Scientist: One arginine on the target, a DUF4406 domain-containing protein, touches all three CDR loops of our starting nanobody.

The target sequence is: MSKTIFISQPMGGLSDEQVLQERTAAISKAKALLGEDVAPLETFFDDFGPAAKPLDYLARSIEFLAKADVAIFAPGWKNARGCRIEHQCAEDYGIPVMEV

The starting nanobody is: EVQLVESGGGVVQPGGSLRLSCAASGFTFRIYDLYWYRQAAGIERELIASINDLGSTDYVDSVKGRFTISRDNSENTMYLQMNSLRAEDTGLYYCTASNDVGSFFRRSGDTYWGQGTLVTVSS

Structure prediction before any mutation:
Amino acid sequence: MSKTIFISQPMGGLSDEQVLQERTAAISKAKALLGEDVAPLETFFDDFGPAAKPLDYLARSIEFLAKADVAIFAPGWKNARGCRIEHQCAEDYGIPVMEV
Amino acid sequence: EVQLVESGGGVVQPGGSLRLSCAASGFTFRIYDLYWYRQAAGIERELIASINDLGSTDYVDSVKGRFTISRDNSENTMYLQMNSLRAEDTGLYYCTASNDVGSFFRRSGDTYWGQGTLVTVSS
Repeated sequence: MSKTIFISQPMGGLSDEQVLQERTAAISKAKALLGEDVAPLETFFDDFGPAAKPLDYLARSIEFLAKADVAIFAPGWKNARGCRIEHQCAEDYGIPVMEV
Repeated sequence: EVQLVESGGGVVQPGGSLRLSCAASGFTFRIYDLYWYRQAAGIERELIASINDLGSTDYVDSVKGRFTISRDNSENTMYLQMNSLRAEDTGLYYCTASNDVGSFFRRSGDTYWGQGTLVTVSS
């Protein structure tokens, strides 16, 4: 039975290709550490309109965090404000945290 | 209206120094991550230095020890101190500001770019 995972990763200064590469690496590390298959939640939303604010995106991200069995924090997450907020939410509301 | 205005570029001899400034307006500067990119002729823009909202910095290997990024949130300004300049540092230097939310791709709407300032290192 696979674990549903939420991936929190820095994205600033990275191309779309680099972001996907780092996400793939985080998924692989999570699978290795958990010792079982993982099912990543899809958080690359493309349905926001041009009026959407960073807080709208974060709100949707936290909604998905609430569905996770484990929240995975990729290298460099401490440098990204959104990642730090997601990390605090996971800790304060009882979603298991794994820093890879 | 969002504005990022670079200044401080110019012509300098190898081994010289320049200090670039990026003056920002129209957004909440202190919560944005800031970046310097450079673009040499015929080459894609490359990220060379970053500073996040907490003041944590990172650099590409080619500029480590020579370049220093900094920010002054009270003046809404980011700086790049460039020392020991080399011919390969020649290019157009851009500042950018981004408010990425971590687990979520956020490129459009919240990534701002300046027009660039030219740095020429020649004998």

How should I picture this site?

Colleague: That arginine is target R81, counting sequentially along each chain, with no antibody numbering scheme. All structures and outcomes here come from comparing computed models, and none is measured. Every replacement is in the binder, and each variant is judged against the parent, meaning the best design so far.

Scientist: What does Y35S do in CDR1?

Colleague: The modelled interaction gets weaker, so Y35 stays. Its ring lies against target G12 and G13, whereas the serine variant has no reliable placement. Glycines leave the backbone exposed, and a broad ring probably covers it better than a short polar side chain.

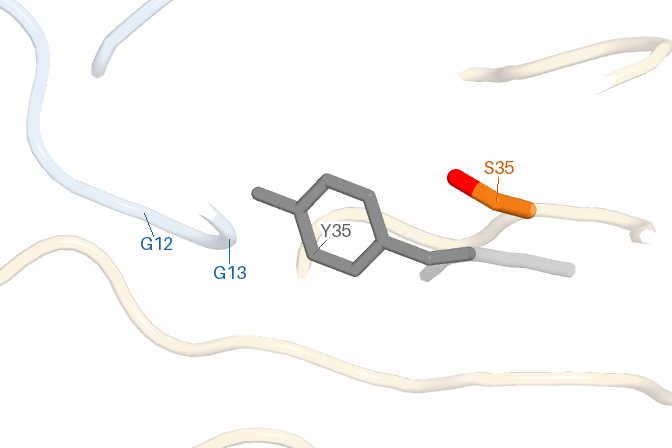
Y35S beside target G12 and G13, with the old side chain gray, the new one orange and target residues blue. Each close-up shows one of several predicted models, with close polar atoms joined by dashes; the text counts only contacts that most of the models share.

Scientist: And F104S, in CDR3?

Colleague: Computed binding is about the same, and the parent is kept. The phenylalanine contacts target F44, F45 and Y57. Serine retains the latter two and hydrogen-bonds to the Y57 backbone. Elsewhere, the binder's S103 backbone gains a hydrogen bond to target E86, while binder D100 leaves target M11. The gains and losses may cancel.

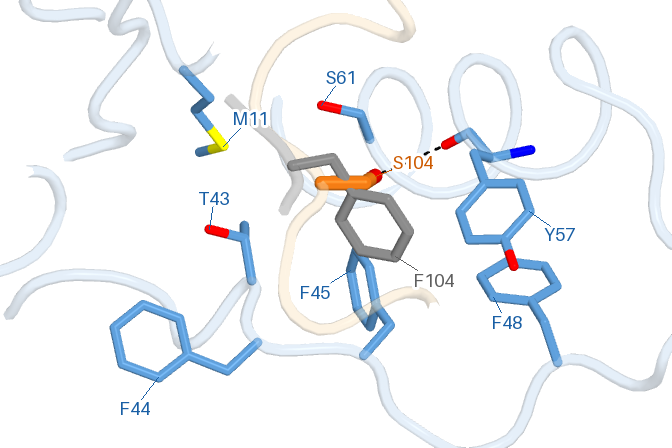
F104S with target F44, F45 and Y57.

Scientist: How does L54G fare in CDR2?

Colleague: It is strongly disfavored by the calculation and dropped. Leucine rests against target R84, whose long side chain offers a nonpolar stem. With glycine, the model cannot settle on a binding arrangement. Lost packing and a looser loop could both contribute.

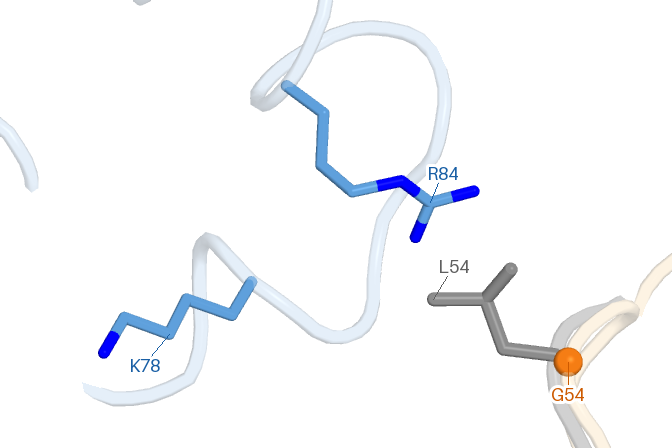
L54G laid onto the parent's pose, near target K78 and R84.

Scientist: What about V101D together with R106T, both in CDR3?

Colleague: Computed binding goes down, and neither is kept. In the parent, V101 sits against target Y57 and R106 only grazes target M11. The variant cannot be placed with confidence. A charge replacing a hydrophobic contact is a plausible cause, but the two effects are not separated.

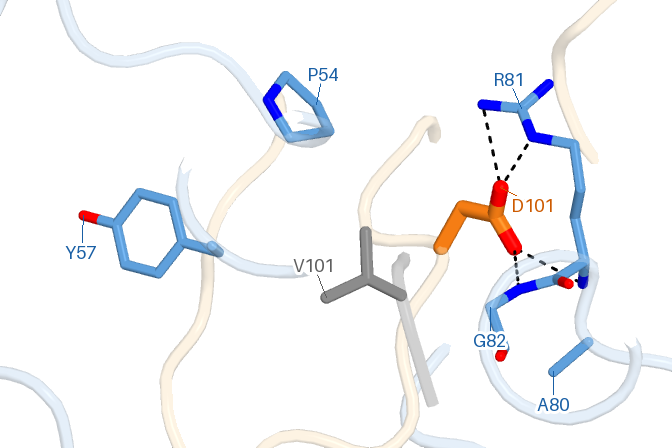
V101D with target P54, Y57 and R81.

Scientist: And G102A with F104R, in the same loop?

Colleague: The pair weakens the modelled interaction, so the parent stands. G102 lightly touches target Q9, M11, G82 and C83, while F104 meets the target's aromatic F44, F45 and Y57. No dependable pose emerges afterward. The added methyl might crowd the loop, or the arginine might suit that patch poorly.

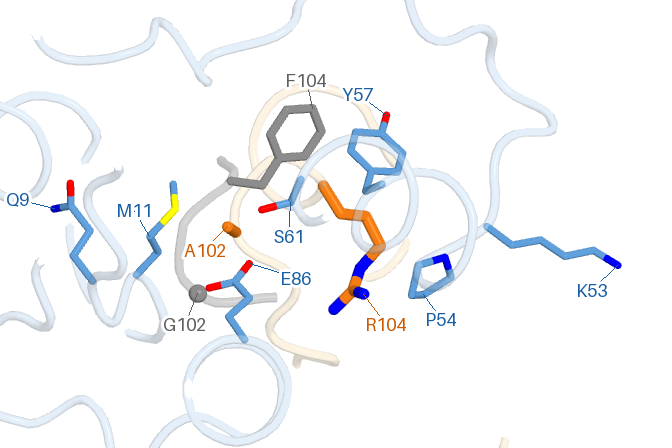
G102A and F104R laid onto the parent's pose, near target Q9, M11 and Y57.

Scientist: What happens with R106Q?

Colleague: The calculation shows no real preference, and R106 stays. Glutamine trades the arginine's glancing contact with target M11 for packing on target F45 and a hydrogen bond to the target's D46 backbone. New contacts do not necessarily make a better interface.

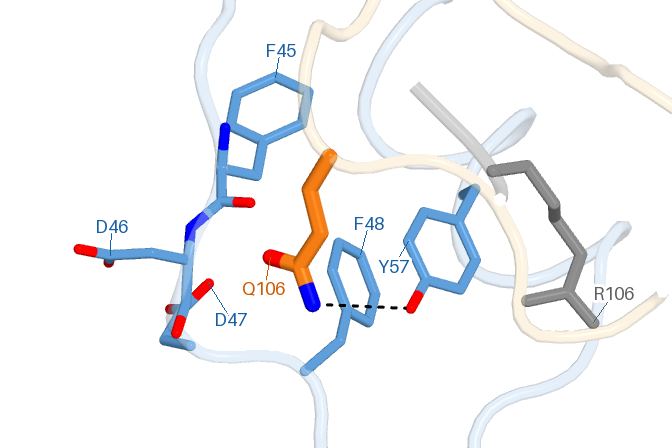
R106Q near target F45 and D46, with the parent laid onto the new pose.

Scientist: What about D53W in CDR2?

Colleague: Computed binding falls sharply, so the aspartate is retained. D53 lies against target R81 and forms a salt bridge with target R84. The tryptophan variant has no credible pose, probably because a bulky neutral ring cannot stand in for a small acid beside these arginines.

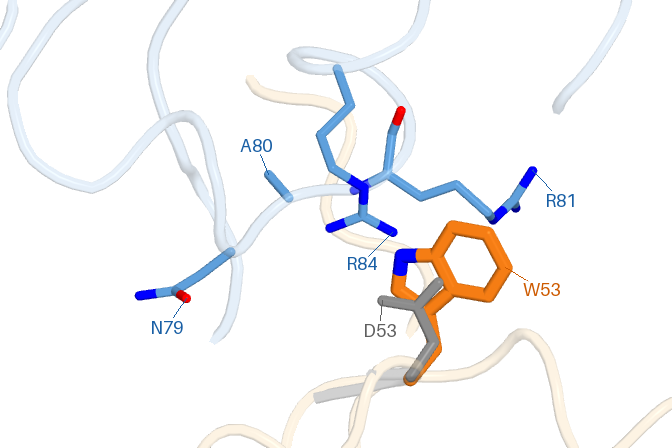
D53W laid onto the parent's pose, beside target R81 and R84.

Scientist: How does S103Q compare, in CDR3?

Colleague: It is disfavored by the calculation and set aside. Serine touches target F6, hydrogen-bonds to target S61 and uses its backbone to bond to target T43. With glutamine, the binder's placement is uncertain. Its longer polar side chain may lack suitable partners here.

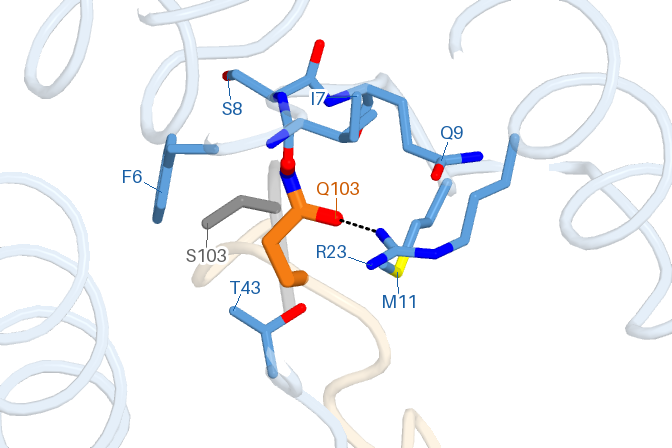
S103Q with target F6, S8 and T43.

Scientist: And D110F, further along CDR3?

Colleague: The modelled interaction gets stronger, and this variant becomes the parent. Aspartate hardly reaches target P54, whereas phenylalanine lies across target A52, K53, P54 and Y57. Covering that largely nonpolar surface probably helps. Other contacts adjust too: binder F104 reaches target R60, the binder's S103 backbone bonds to target E86, and binder D100 leaves target M11.

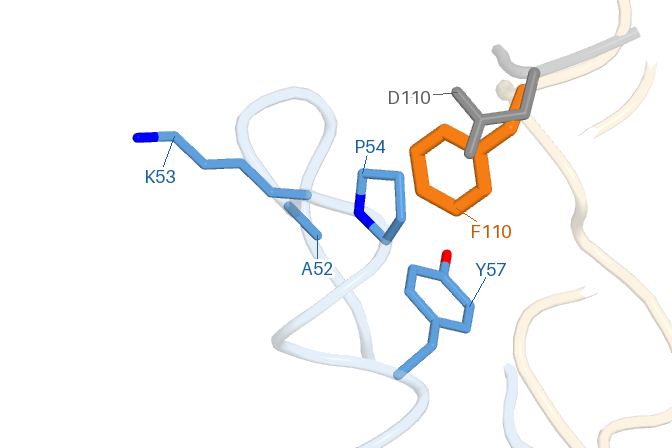
D110F with target A52, K53, P54 and Y57.

Scientist: What does D53W do in this parent?

Colleague: Again the modelled interaction is far weaker, and D53 stays. Here the aspartate forms salt bridges with both R81 and R84 of the target. Tryptophan can form neither, and the model finds no convincing arrangement, even with binder F110 present.

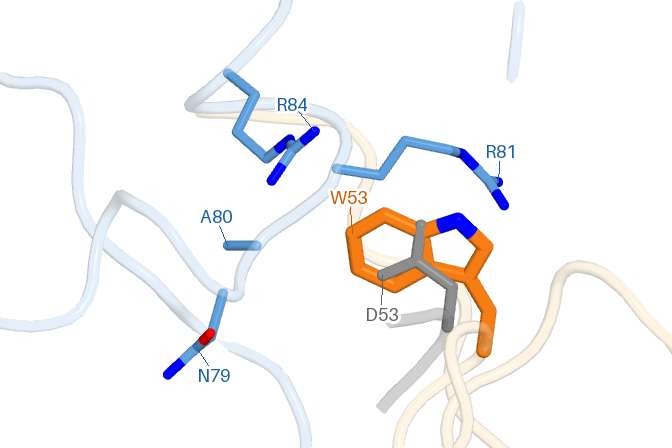
D53W with target N79, R81 and R84.

Scientist: What about S103I?

Colleague: Computed binding holds level, leaving the parent in place. Serine now touches target F6 and hydrogen-bonds to target S8, E86 and the I7 backbone. Isoleucine merely brushes target M11, T43 and F45. Binder D100 regains target M11, while binder F104 and F105 lose some packing. The contacts do not explain why this costs so little.

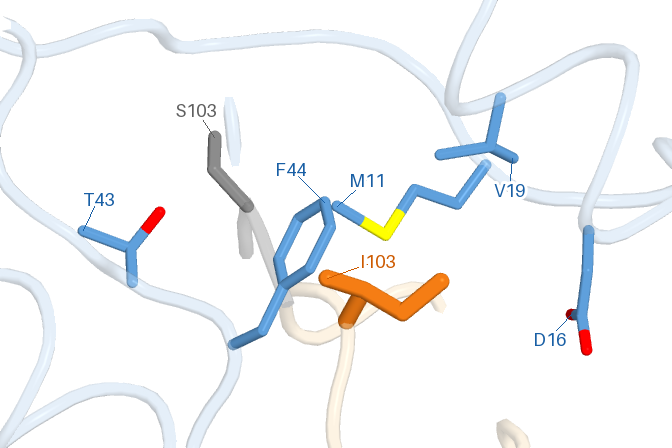
S103I near target M11 and T43, with the parent laid onto the new pose.

Scientist: And F105M, also in CDR3?

Colleague: It makes little difference to the calculation and is not adopted. Phenylalanine contacts the target's hydrophobic M11, V19 and L20, while methionine keeps only M11. Target R81 also loses its salt bridge with binder D53, but is relieved of the nearby positive charge of binder R30.

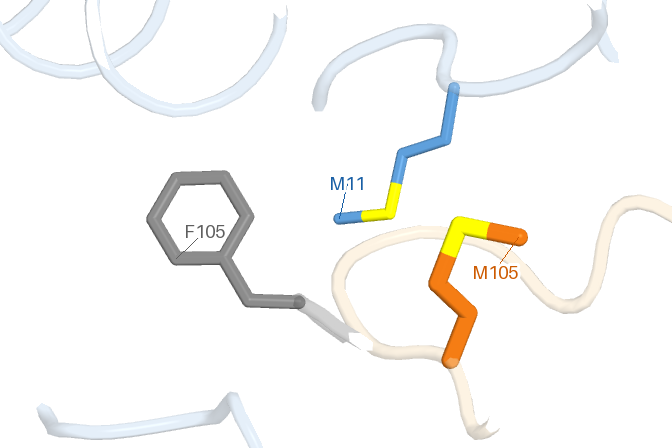
F105M beside target M11, with the parent laid onto the new pose.

Scientist: What does F105A do?

Colleague: The modelled interaction is essentially unchanged, and F105 remains. Alanine only skims target M11, T43 and Y57, giving up the ring's packing, with the same shifts around target R81. The large side chain therefore seems dispensable in this parent.

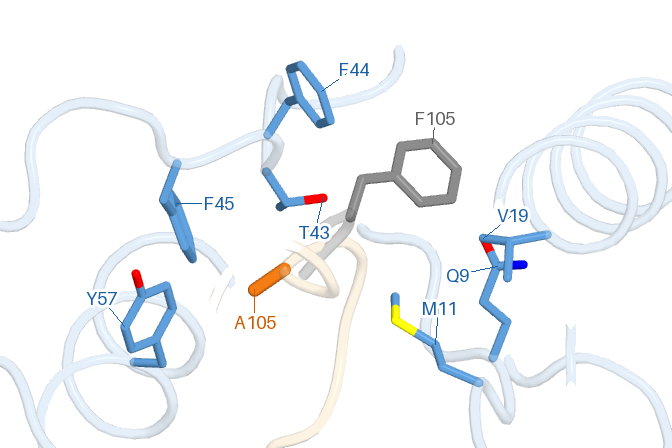
F105A with target M11, V19, T43 and Y57.

Scientist: How does F104I fare?

Colleague: It is favored by the calculation and carried forward. Phenylalanine contacts target T43, F45, R60 and S61, and isoleucine exchanges T43 for Y57. Its branched shape may fit better between the target's rings. The effect could also be indirect, since binder I31, N99 and D100 gain hydrogen bonds to target R81, although binder D53 loses its salt bridge there.

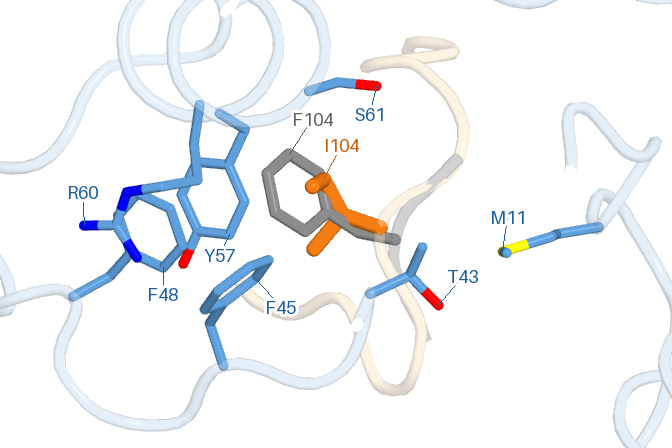
F104I with target F45, Y57, R60 and S61.

Scientist: What about D100Y combined with F110G in CDR3?

Colleague: Computed binding goes up, and both enter the parent. D100 hydrogen-bonds to target R81 and G82, whereas tyrosine lies against target M11 and G12. G110 gives up the phenylalanine's packing and has no stable target contact. Meanwhile, binder D53 recovers its salt bridge to target R81, and binder V101 exchanges target P54 for L58. The new packing may outweigh the losses, but neither replacement can be credited alone.

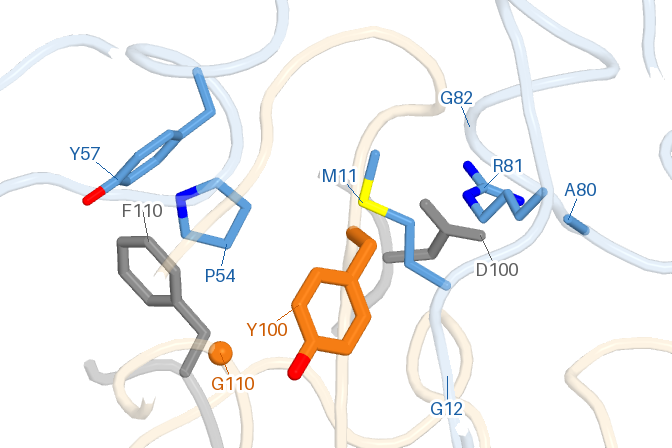
D100Y and F110G with target M11, G12, P54, Y57 and R81.

Scientist: And D53G, back in CDR2?

Colleague: The calculation heavily disfavors it, so the parent stands. Glycine removes the side chain that pairs with target R81 and R84, and no trustworthy pose remains. Since both tiny and bulky replacements fare badly, the missing acid is the likeliest shared cause.

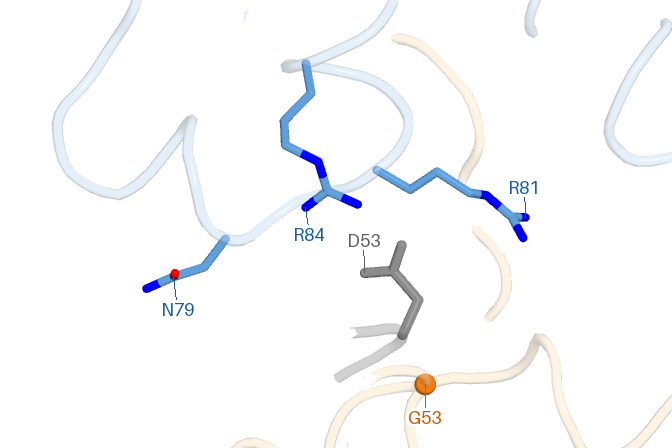
D53G with target N79, R81 and R84.

Scientist: What happens with S103M?

Colleague: Computed binding barely moves, and serine is kept. Methionine preserves the contact with target F6 and the backbone bond to target T43, adding packing on target F45, S61 and F64 and a backbone bond to target E86. However, target S61 loses both serine's hydrogen bond and its contact with binder I104, which may offset the gains.

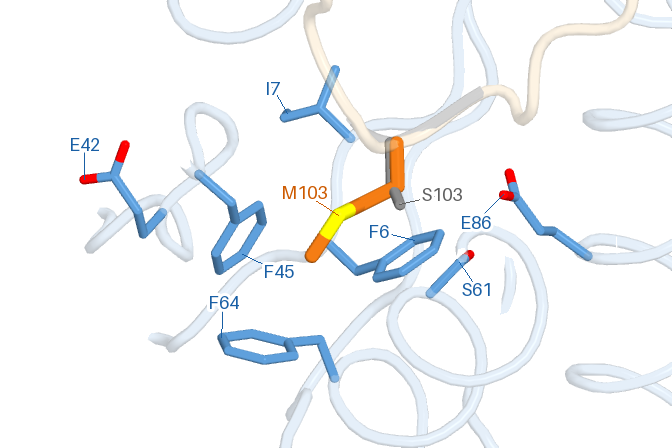
S103M with target F6, F45, S61 and F64.

Scientist: And G102Y?

Colleague: The modelled interaction gets much weaker, so G102 stays. The glycine's backbone hydrogen-bonds to target E86 and the target's Q9 backbone. Tyrosine contacts target M11 and G82 and bonds to E86, but the pose shifts. Binder Y100 loses target M11 and G12, and binder V101 loses target L58. The ring probably prevents the loop from seating closely.

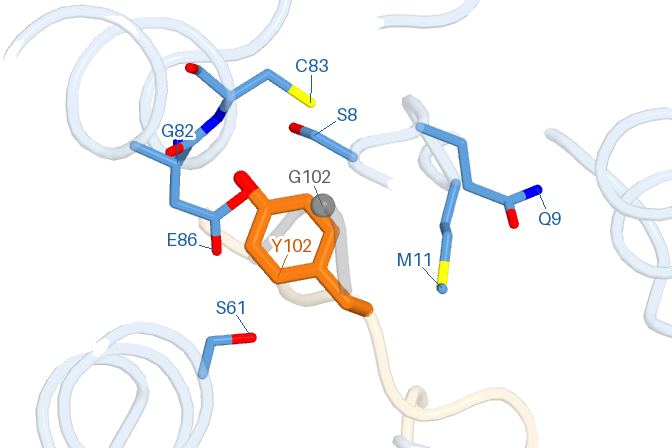
G102Y with target Q9, M11, G82 and E86.

Scientist: Which design comes out best overall?

Colleague: The one carrying D100Y, F104I and D110G relative to the start. Its predicted binding is far stronger than the starting design's, and its interface is modelled with confidence.

Its sequence is: EVQLVESGGGVVQPGGSLRLSCAASGFTFRIYDLYWYRQAAGIERELIASINDLGSTDYVDSVKGRFTISRDNSENTMYLQMNSLRAEDTGLYYCTASNYVGSIFRRSGGTYWGQGTLVTVSS

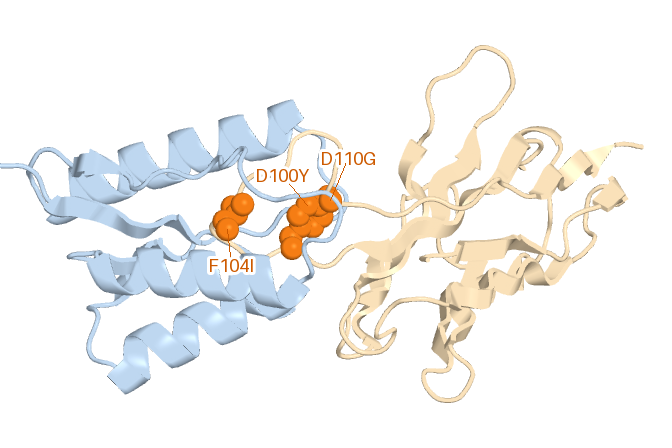
The final complex, with the target pale blue, the binder pale orange and side chains that differ from the start as orange spheres.

Scientist: So what does this target want from a binder?

Colleague: The predictions favor an acid at binder position 53, facing target R81 and R84, with leucine beside it at 54. They also favor an aromatic at 35 over target G12 and G13. In CDR3, they prefer hydrophobic V101 and I104 around target Y57, with glycine at 102 letting the backbone approach target Q9 and E86. Tyrosine at 100 covers target M11 and G12, though its support comes only in combination with G110, and the evidence for V101 also rests on a paired replacement.

Positions 105 and 106 tolerate the single replacements tried, and 103 accepts serine, isoleucine or methionine, while glutamine is disfavored. Phenylalanine improves on aspartate at 110, yet the best design does without that contact. Above all, the predictions argue against removing the acid at 53, stripping the side chain from 54 or putting bulk at 102.